# Side-chain substitutions in a minibinder against a far upstream element-binding protein

A lysine on a strand of the target meets the starting binder in several ways: its charge forms a salt bridge, its long side chain lies against nonpolar residues, and its backbone pairs with a binder strand. The target is Far upstream element-binding protein C-terminal domain-containing protein, possibly a single domain of it, and the minibinder has 93 residues. All structures here are modelled, and every effect on binding is a prediction drawn from them rather than a measurement.

Target sequence: MAGTQEKIQLLLRIAHRLNEAHVEWALGASMLLYFKGITSDFRDIDLMVADRDAECVRTILLEMGESCPSDLTPNPMYRTKTFMEFLIDSIDIDVMAGFAIVKDGKVYDCALRKEQIVEKMLLGTEVIPLQSPLLWCKYYRLMGRTEKAEMIEKAMER

Starting binder: SNLFAEPGVRFLIGGVDSPDGFVAALLVAKYAPPENITVDDPGLEAILEKYRPEIRAIPDSIRTIEELKAYVEKNMPEVLEDFEAWRARKAAQ

Predicted structure:
């Protein structure tokens, strides 16, 4: 199982390729929360990408590893336009373009927008565009992941 | 275009542990206003502040880490010396 340092090094390689190709993307979910000091661990690298860049991202990631879909049955919680899963160096990479969550029969548009990227992290030599923890608190509540949402809320009170 | 020259975007500089990473931090410092930069090490922040006039003087034609590395080695080698001294002190802790 890959450790945190291996996941960070993979993120840097991915960021290099995506930035070089001028992809509009951002880091989301638990790895974002890890870098913001909200959680001590994470499993997947979750990439939010613009709809128009989804196929470019697919091509790039297929040069680095392989497509590895974990479930052939659609998850009714989501109406994401393009959801892709990859395995690179034994690390799971999730890519969401047109991210969308279903709650109480309603579809919530959670697609990456340029205005969501108000912060970037310089890590090593690479620029990592970040979504905000507050945005992901909203998303976790839509998913019914209350414990994650409360963790973020408590960290933001500081 | 220039990833380091985006108006209204905050930058977090952390985990600088190599000369190329430091040059990347100088590039951020050139193009981002100081109020939009957070540096997670006070020693590194002090180096960036010490060399603020020289960082402002970097030509706008320099836009990549490779270009800036060459410029710094030729025109501002003392900033690299301060970085290496800081890195050596940090490693000793």
């Amino acid at each position: 199982m890959a450790g945190t340092q291996e996941k960070i090094q993979l993120l840097l390689r991915i960021a290099h390729r995506l930035n070089e190709a001028h992809v509009e993307w951002a880091l989301g979910a638990s790895m974002l929360l890890y870098f913001k000091g909200i959680t001590s661990d994470f499993r997947d690298i979750d990439l939010m990408v613009a709809d128009r860049d989804a196929e470019c991202v697919r091509t790039i990631l297929l040069e680095m590893g392989e497509s590895c879909p974990s479930d052939l049955t659609p998850n009714p919680m989501y109406r994401t336009k393009t959801f892709m899963e990859f395995l690179i160096d034994s690390i799971d990479i999730d890519v969401m373009a047109g991210f969308a969550i279903v709650k109480d029969g309603k579809v919530y548009d959670c697609a990456l927008r340029k205005e969501q990227i108000v912060e970037k992290m310089l890590l090593g030599t690479e620029v990592i565009p970040l979504q905000s923890p507050l945005l992901w608190c909203k998303y976790y509540r839509l998913m019914g992941r209350t414990e994650k949402a409360e963790m973020i809320e408590k960290a933001m009170e500081r | 275009s220039n990833l380091f020259a985006e108006p209204g975007v905050r930058f977090l500089i952390g985990g600088v542990d190599s000369p190329d990473g430091f040059v990347a931090a100088l590039l951020v410092a050139k193009y981002a206003p100081p109020e939009n930069i957070t540096v997670d090490d006070p020693g590194l922040e002090a180096i960036l502040e010490k060399y603020r006039p020289e960082i402002r003087a970097i030509p706008d034609s320099i836009r990549t880490i490779e270009e800036l590395k060459a410029y710094v080695e030729k025109n501002m080698p003392e900033v690299l010396e301060d970085f290496e001294a800081w890195r050596a002190r940090k490693a000793a802790q």

The lysine is K120. Binder R10 and L12 form backbone hydrogen bonds along target V118, K120 and L122, while binder E6, V9 and F11 gather around K120 itself. Binder I13 and A24 rest against target L122, and the loop residues L3 and F4 reach target V127. Each step modifies the incumbent, the best design so far.

1. The F11L variant is predicted to bind more weakly than the incumbent. Phenylalanine on the binder strand lies against target K120, which leucine only grazes. Contacts from binder F4 to target V127 and binder I13 to target L122 also disappear, despite a new backbone hydrogen bond from binder G15 to target G124. The ring may support the surrounding packing.

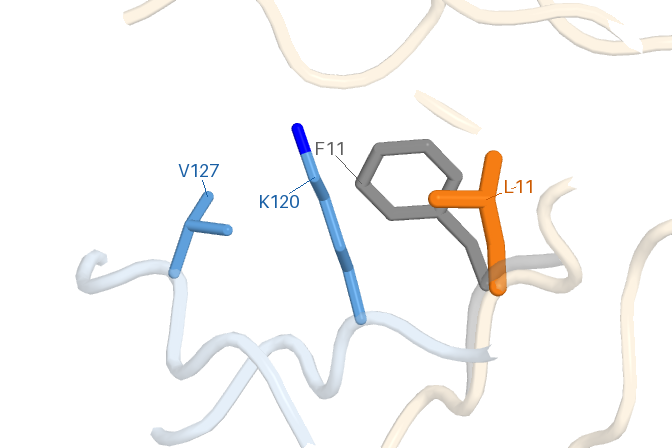
F11L, with the old side chain in gray, the new one in orange, and target K120 and V127 in blue. Throughout, dashed lines are the polar contacts of just the one model drawn; the text counts only contacts that most of the models share.

2. A24W merits attention because it greatly impairs predicted binding. Alanine in the binder's first helix touches target L122; tryptophan also reaches T125 and V127 and hydrogen-bonds to the T125 backbone. Binder G14 and G15 gain backbone bonds to target G124, but binder I65 loses target T125 and binder V9 loses target E119. The bulky ring may shift how the binder sits.

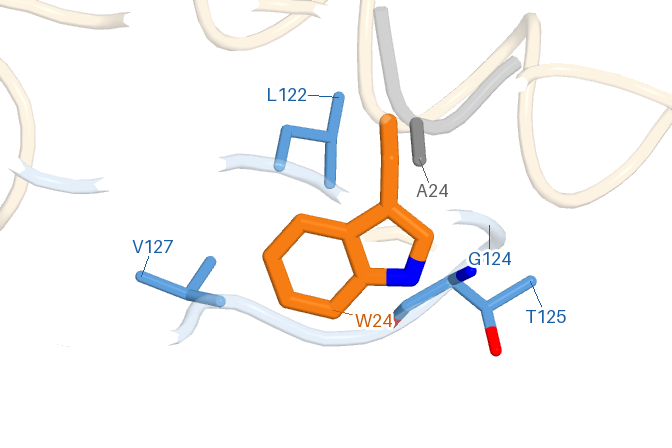
A24W with target L122, G124, T125 and V127.

3. L12K+G14V yields a binder expected to grip the target more firmly. Strand position 12 keeps its backbone bonds but gives up packing against target E119 and M121. Where glycine made little contact, valine nestles against target M121 and L123 and forms a backbone bond with L122. This longer strand pairing is a plausible cause, although neither substitution is tested alone. Both are carried forward.

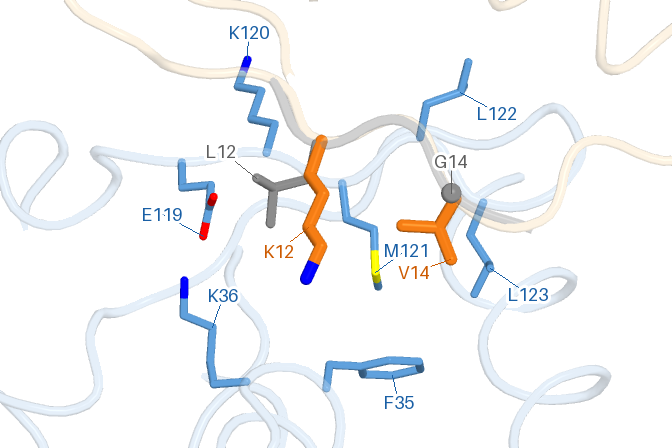
L12K+G14V with target F35, K36 and E119 through L123.

4. With D20E, the binder is expected to bind about as tightly as before. Aspartate and glutamate at this first-helix position both only brush target T125, so the extra length appears to find no partner. The incumbent stays.

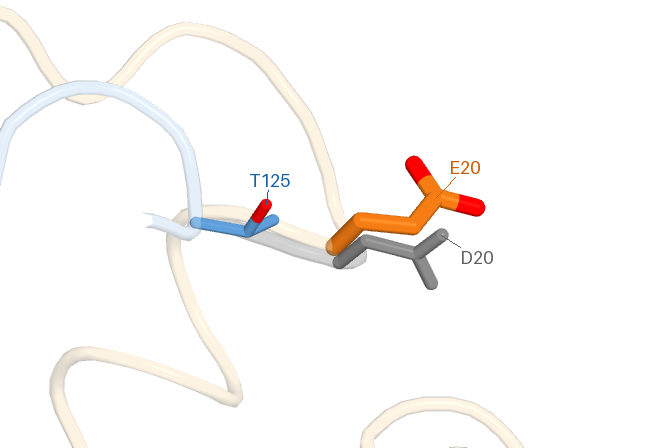
D20E with target T125.

5. Given L3Q, predicted binding is essentially unaltered. The loop leucine contacts target N19 and makes a backbone hydrogen bond to K120, whereas glutamine merely skims target K120 and V127. The lost contacts seem dispensable, but the substitution is not adopted.

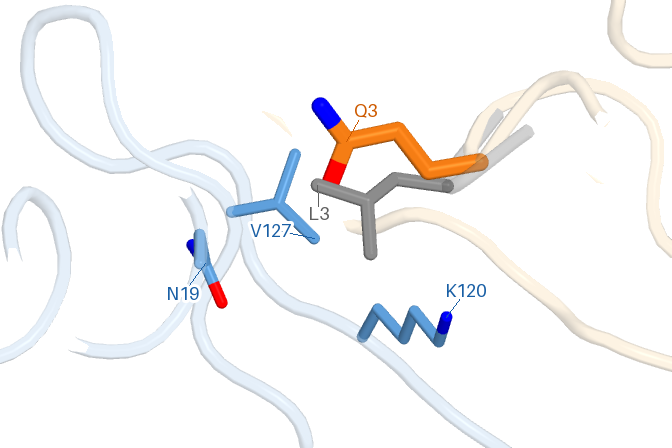
L3Q with target N19, K120 and V127.

6. With V14K in place, the target is predicted to be engaged less well. Lysine retains valine's contacts with target M121 and L123 and its backbone bond to L122, so the contacts alone do not explain the decline. A β-branched, uncharged residue probably better suits a strand beside these hydrophobic side chains.

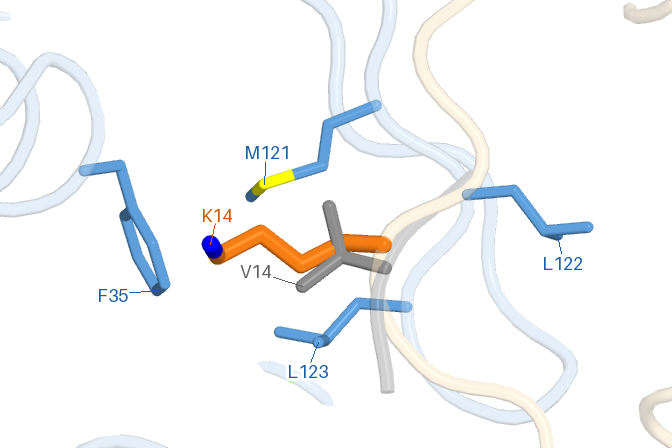
V14K with target F35, M121, L122 and L123.

7. The K12V variant and the incumbent are predicted to bind about equally. Valine adds contact with target E119 and preserves the backbone bonds to K120 and L122. Extra packing here apparently counts for little, and the binder keeps K12.

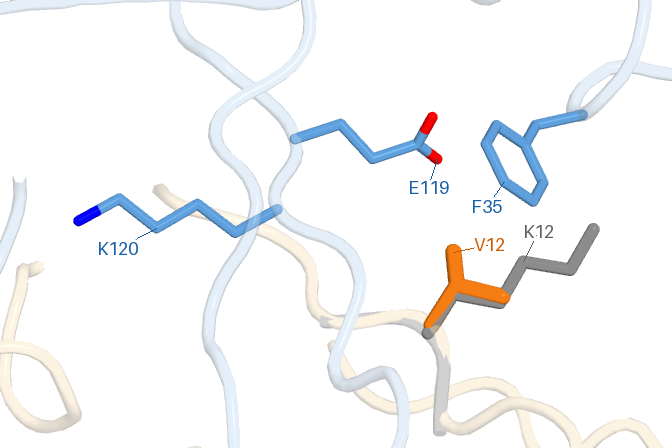
K12V with target F35, E119 and K120.

8. F11L+A25T is of interest because it sharply reduces computed binding. Leucine keeps contact with target K120 but trades V127 for M121, while helix position 25 remains at the fringe of target L122. Binder F4 loses target V127, and binder L3 exchanges its hold on target N19 and K120 for V127. New contacts with target G124 and T125 do not compensate. The result agrees with step 1, though A25T may share responsibility.

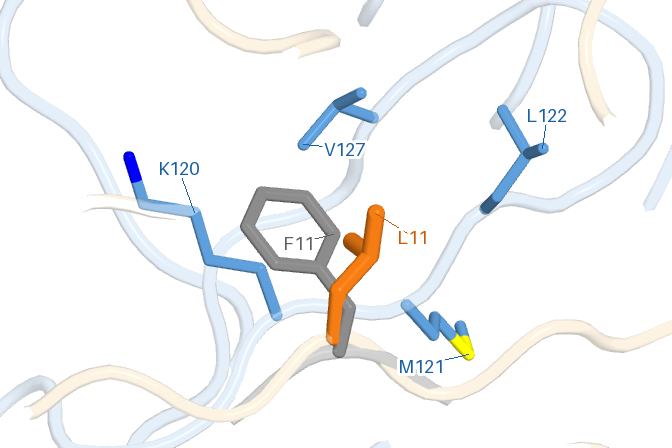
F11L with target K120, M121, L122 and V127.

9. R10Q yields a binder predicted to hold the target about as firmly. Glutamine preserves the strand's backbone bonds to target V118 and K120 and its contact with E119, while removing a positive charge near target K36. That repulsion is presumably minor, and the incumbent stands.

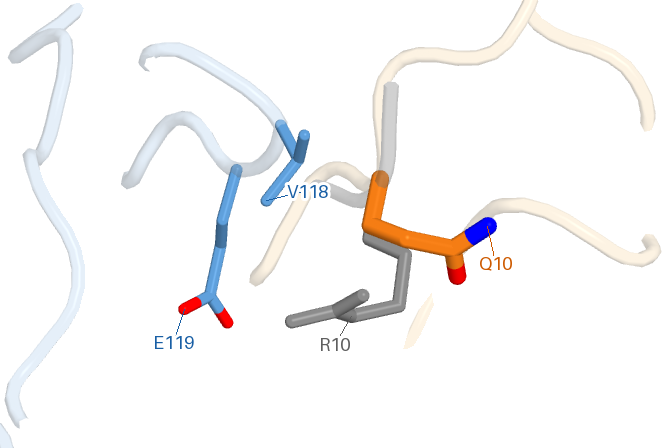
R10Q with target V118 and E119.

10. With K12D, binding is expected to be about as tight. Aspartate places a negative charge near target E119, which also loses contact with binder R10, yet the backbone bonds to target K120 and L122 persist. Position 12 thus seems to act mainly through its backbone. Lysine is retained.

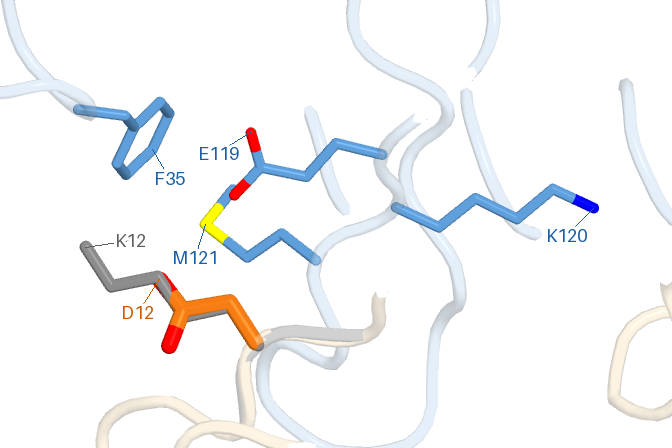
K12D with target F35, E119, K120 and M121.

11. Given F4W+I13T, predicted binding is diminished. Tryptophan maintains the loop's contact with target V127, but the smaller, polar threonine largely withdraws from target L122, which also loses binder V28. Poorer coverage of that leucine is a likely cause, although the two substitutions cannot be separated.

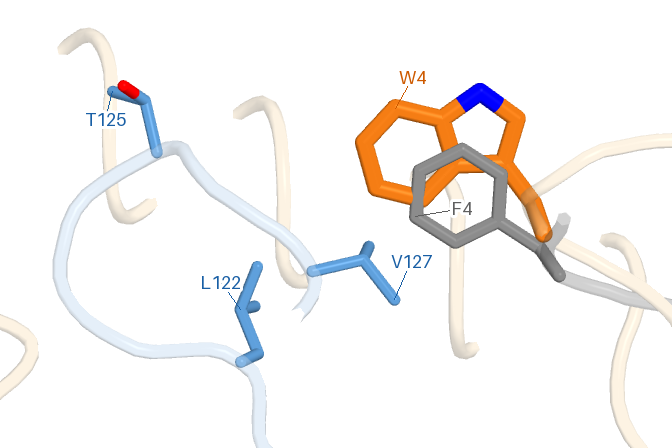
F4W with target L122, T125 and V127.

12. With D20Q in place, modelled engagement of the target matches the incumbent's. Glutamine, like aspartate, scarcely reaches target T125. Together with step 4, this suggests that neither length nor charge matters much here, and the binder keeps D20.

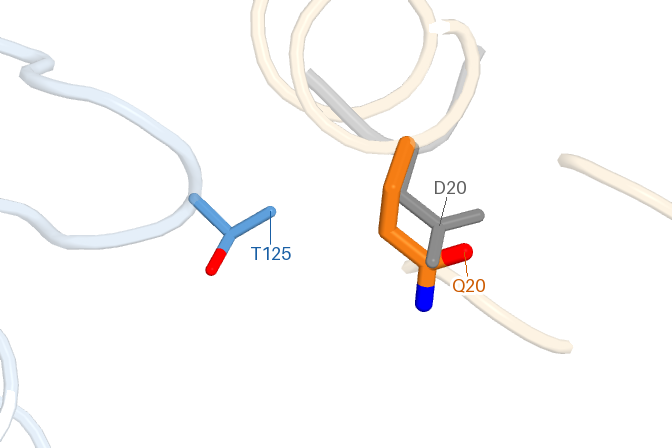
D20Q with target T125.

13. The A32H variant is predicted to bind more tightly than the incumbent. Neither residue at this loop position makes steady contact with the target. Elsewhere, binder L3 gains target V127 and loses its bond to K120, binder V9 moves from target E119 to V118, and binder V28 leaves target L122. These shifts offer no clear explanation, and the effect may be indirect. A32H is carried forward.

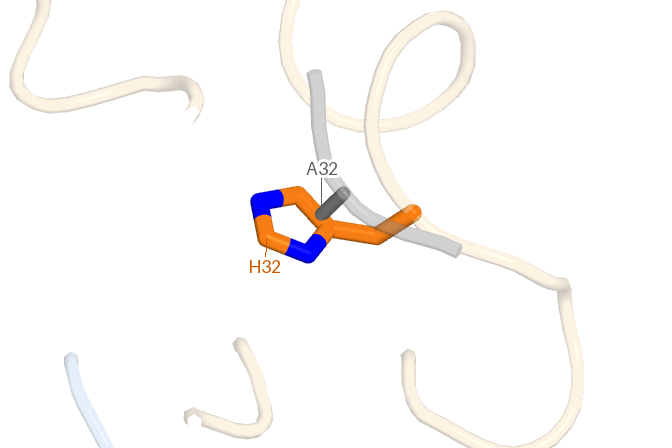
A32H, with no target residue close enough to be drawn.

14. R10N+D20E is worth noting because it leaves predicted binding essentially unmoved. Asparagine makes the same backbone bonds to target V118 and K120 as arginine, and position 20 stays marginal to target T125. Both positions again appear tolerant, and neither substitution is kept.

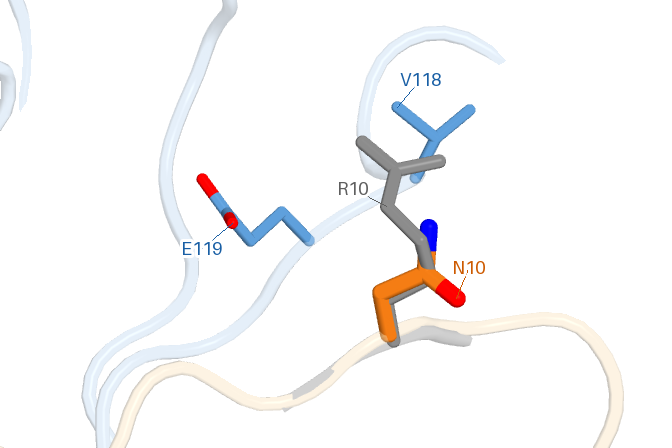
R10N with target V118 and E119.

15. F11E yields a binder expected to grip the target far less firmly. Glutamate still lies against target K120 and adds a salt bridge to it, but loses phenylalanine's contact with V127. Binder V9 slips from target V118 to E119, and binder K12 gains target E119 and M121. An ion pair seems a poor replacement for a ring spanning the lysine's aliphatic stem and the neighbouring valine.

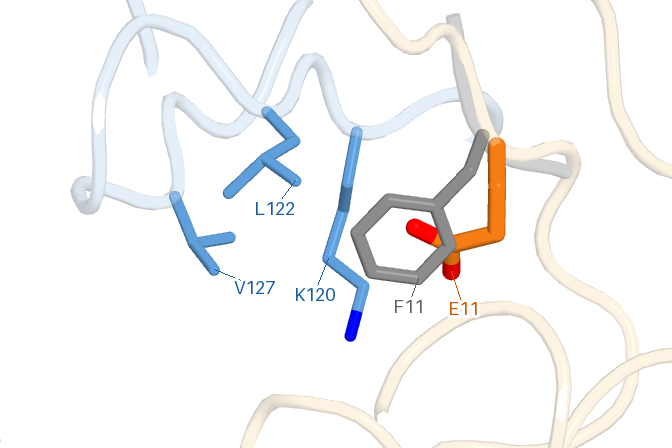
F11E with target K120, L122 and V127.

16. With V9A, the binder is expected to bind about as tightly. The loop valine touches target V118 and K120, whereas alanine has no lasting contact. Either that packing contributes little or a new contact between binder K12 and target E119 offsets its loss. Valine remains.

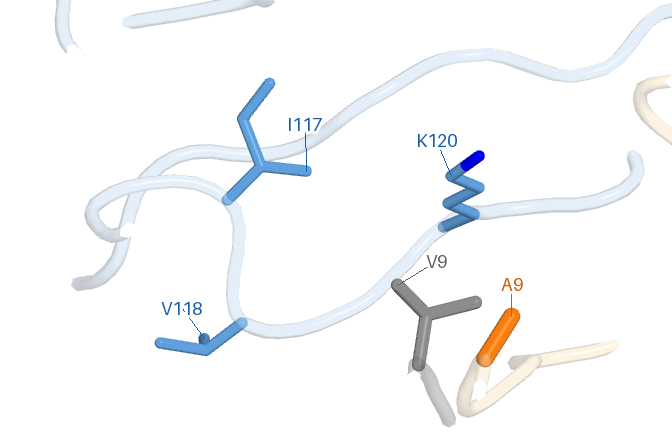
V9A with target I117, V118 and K120.

17. Given F4Y+E6L, computed binding is reduced. In the binder loop, tyrosine keeps target V127, adds L122 and hydrogen-bonds to the T125 backbone. Leucine replaces the salt bridge to target K120 with nonpolar contact, and binder V9 shifts from target V118 to E119. Losing the ion pair may outweigh the gains, but tyrosine could itself be unfavourable.

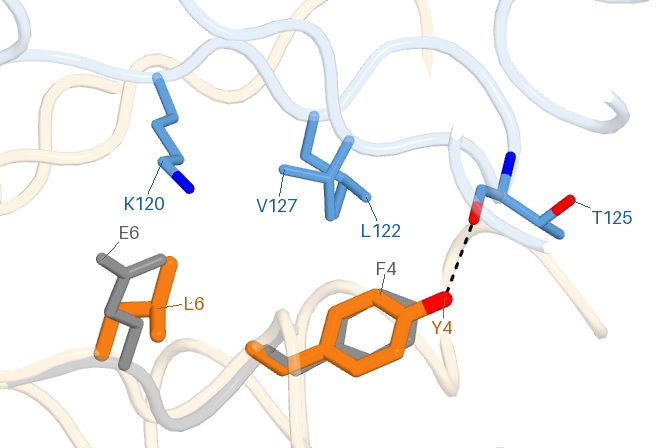
F4Y+E6L with target K120, L122, T125 and V127.

The best design overall carries L12K+G14V+A32H. It is predicted to bind far better than the starting binder, and its interface is modelled with confidence.

Final binder: SNLFAEPGVRFKIVGVDSPDGFVAALLVAKYHPPENITVDDPGLEAILEKYRPEIRAIPDSIRTIEELKAYVEKNMPEVLEDFEAWRARKAAQ

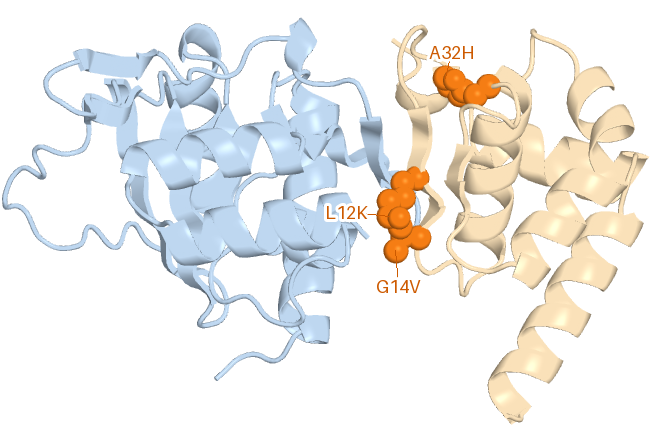
The final complex, with the target in pale blue, the binder in pale orange and the side chains that differ from the start as orange spheres.

The predictions favour a binder strand whose positions 10, 12 and 14 pair with the backbone of target V118, K120 and L122. Binder positions 10 and 12 accept varied side chains, as does helix position 20, and the loop tolerates glutamine at 3 or alanine at 9. The more selective positions are 11, where phenylalanine covers target K120 and V127, and 14, where valine meets target M121 and L123. Histidine at binder position 32 is favoured for unclear reasons. Paired substitutions suggest, less firmly, keeping binder I13 against target L122, binder F4 against target V127 and binder E6 paired with target K120. The changes to avoid in the binder are leucine or glutamate at 11, lysine at 14 and tryptophan in place of the small alanine at 24, even where they bring a new hydrogen bond or salt bridge.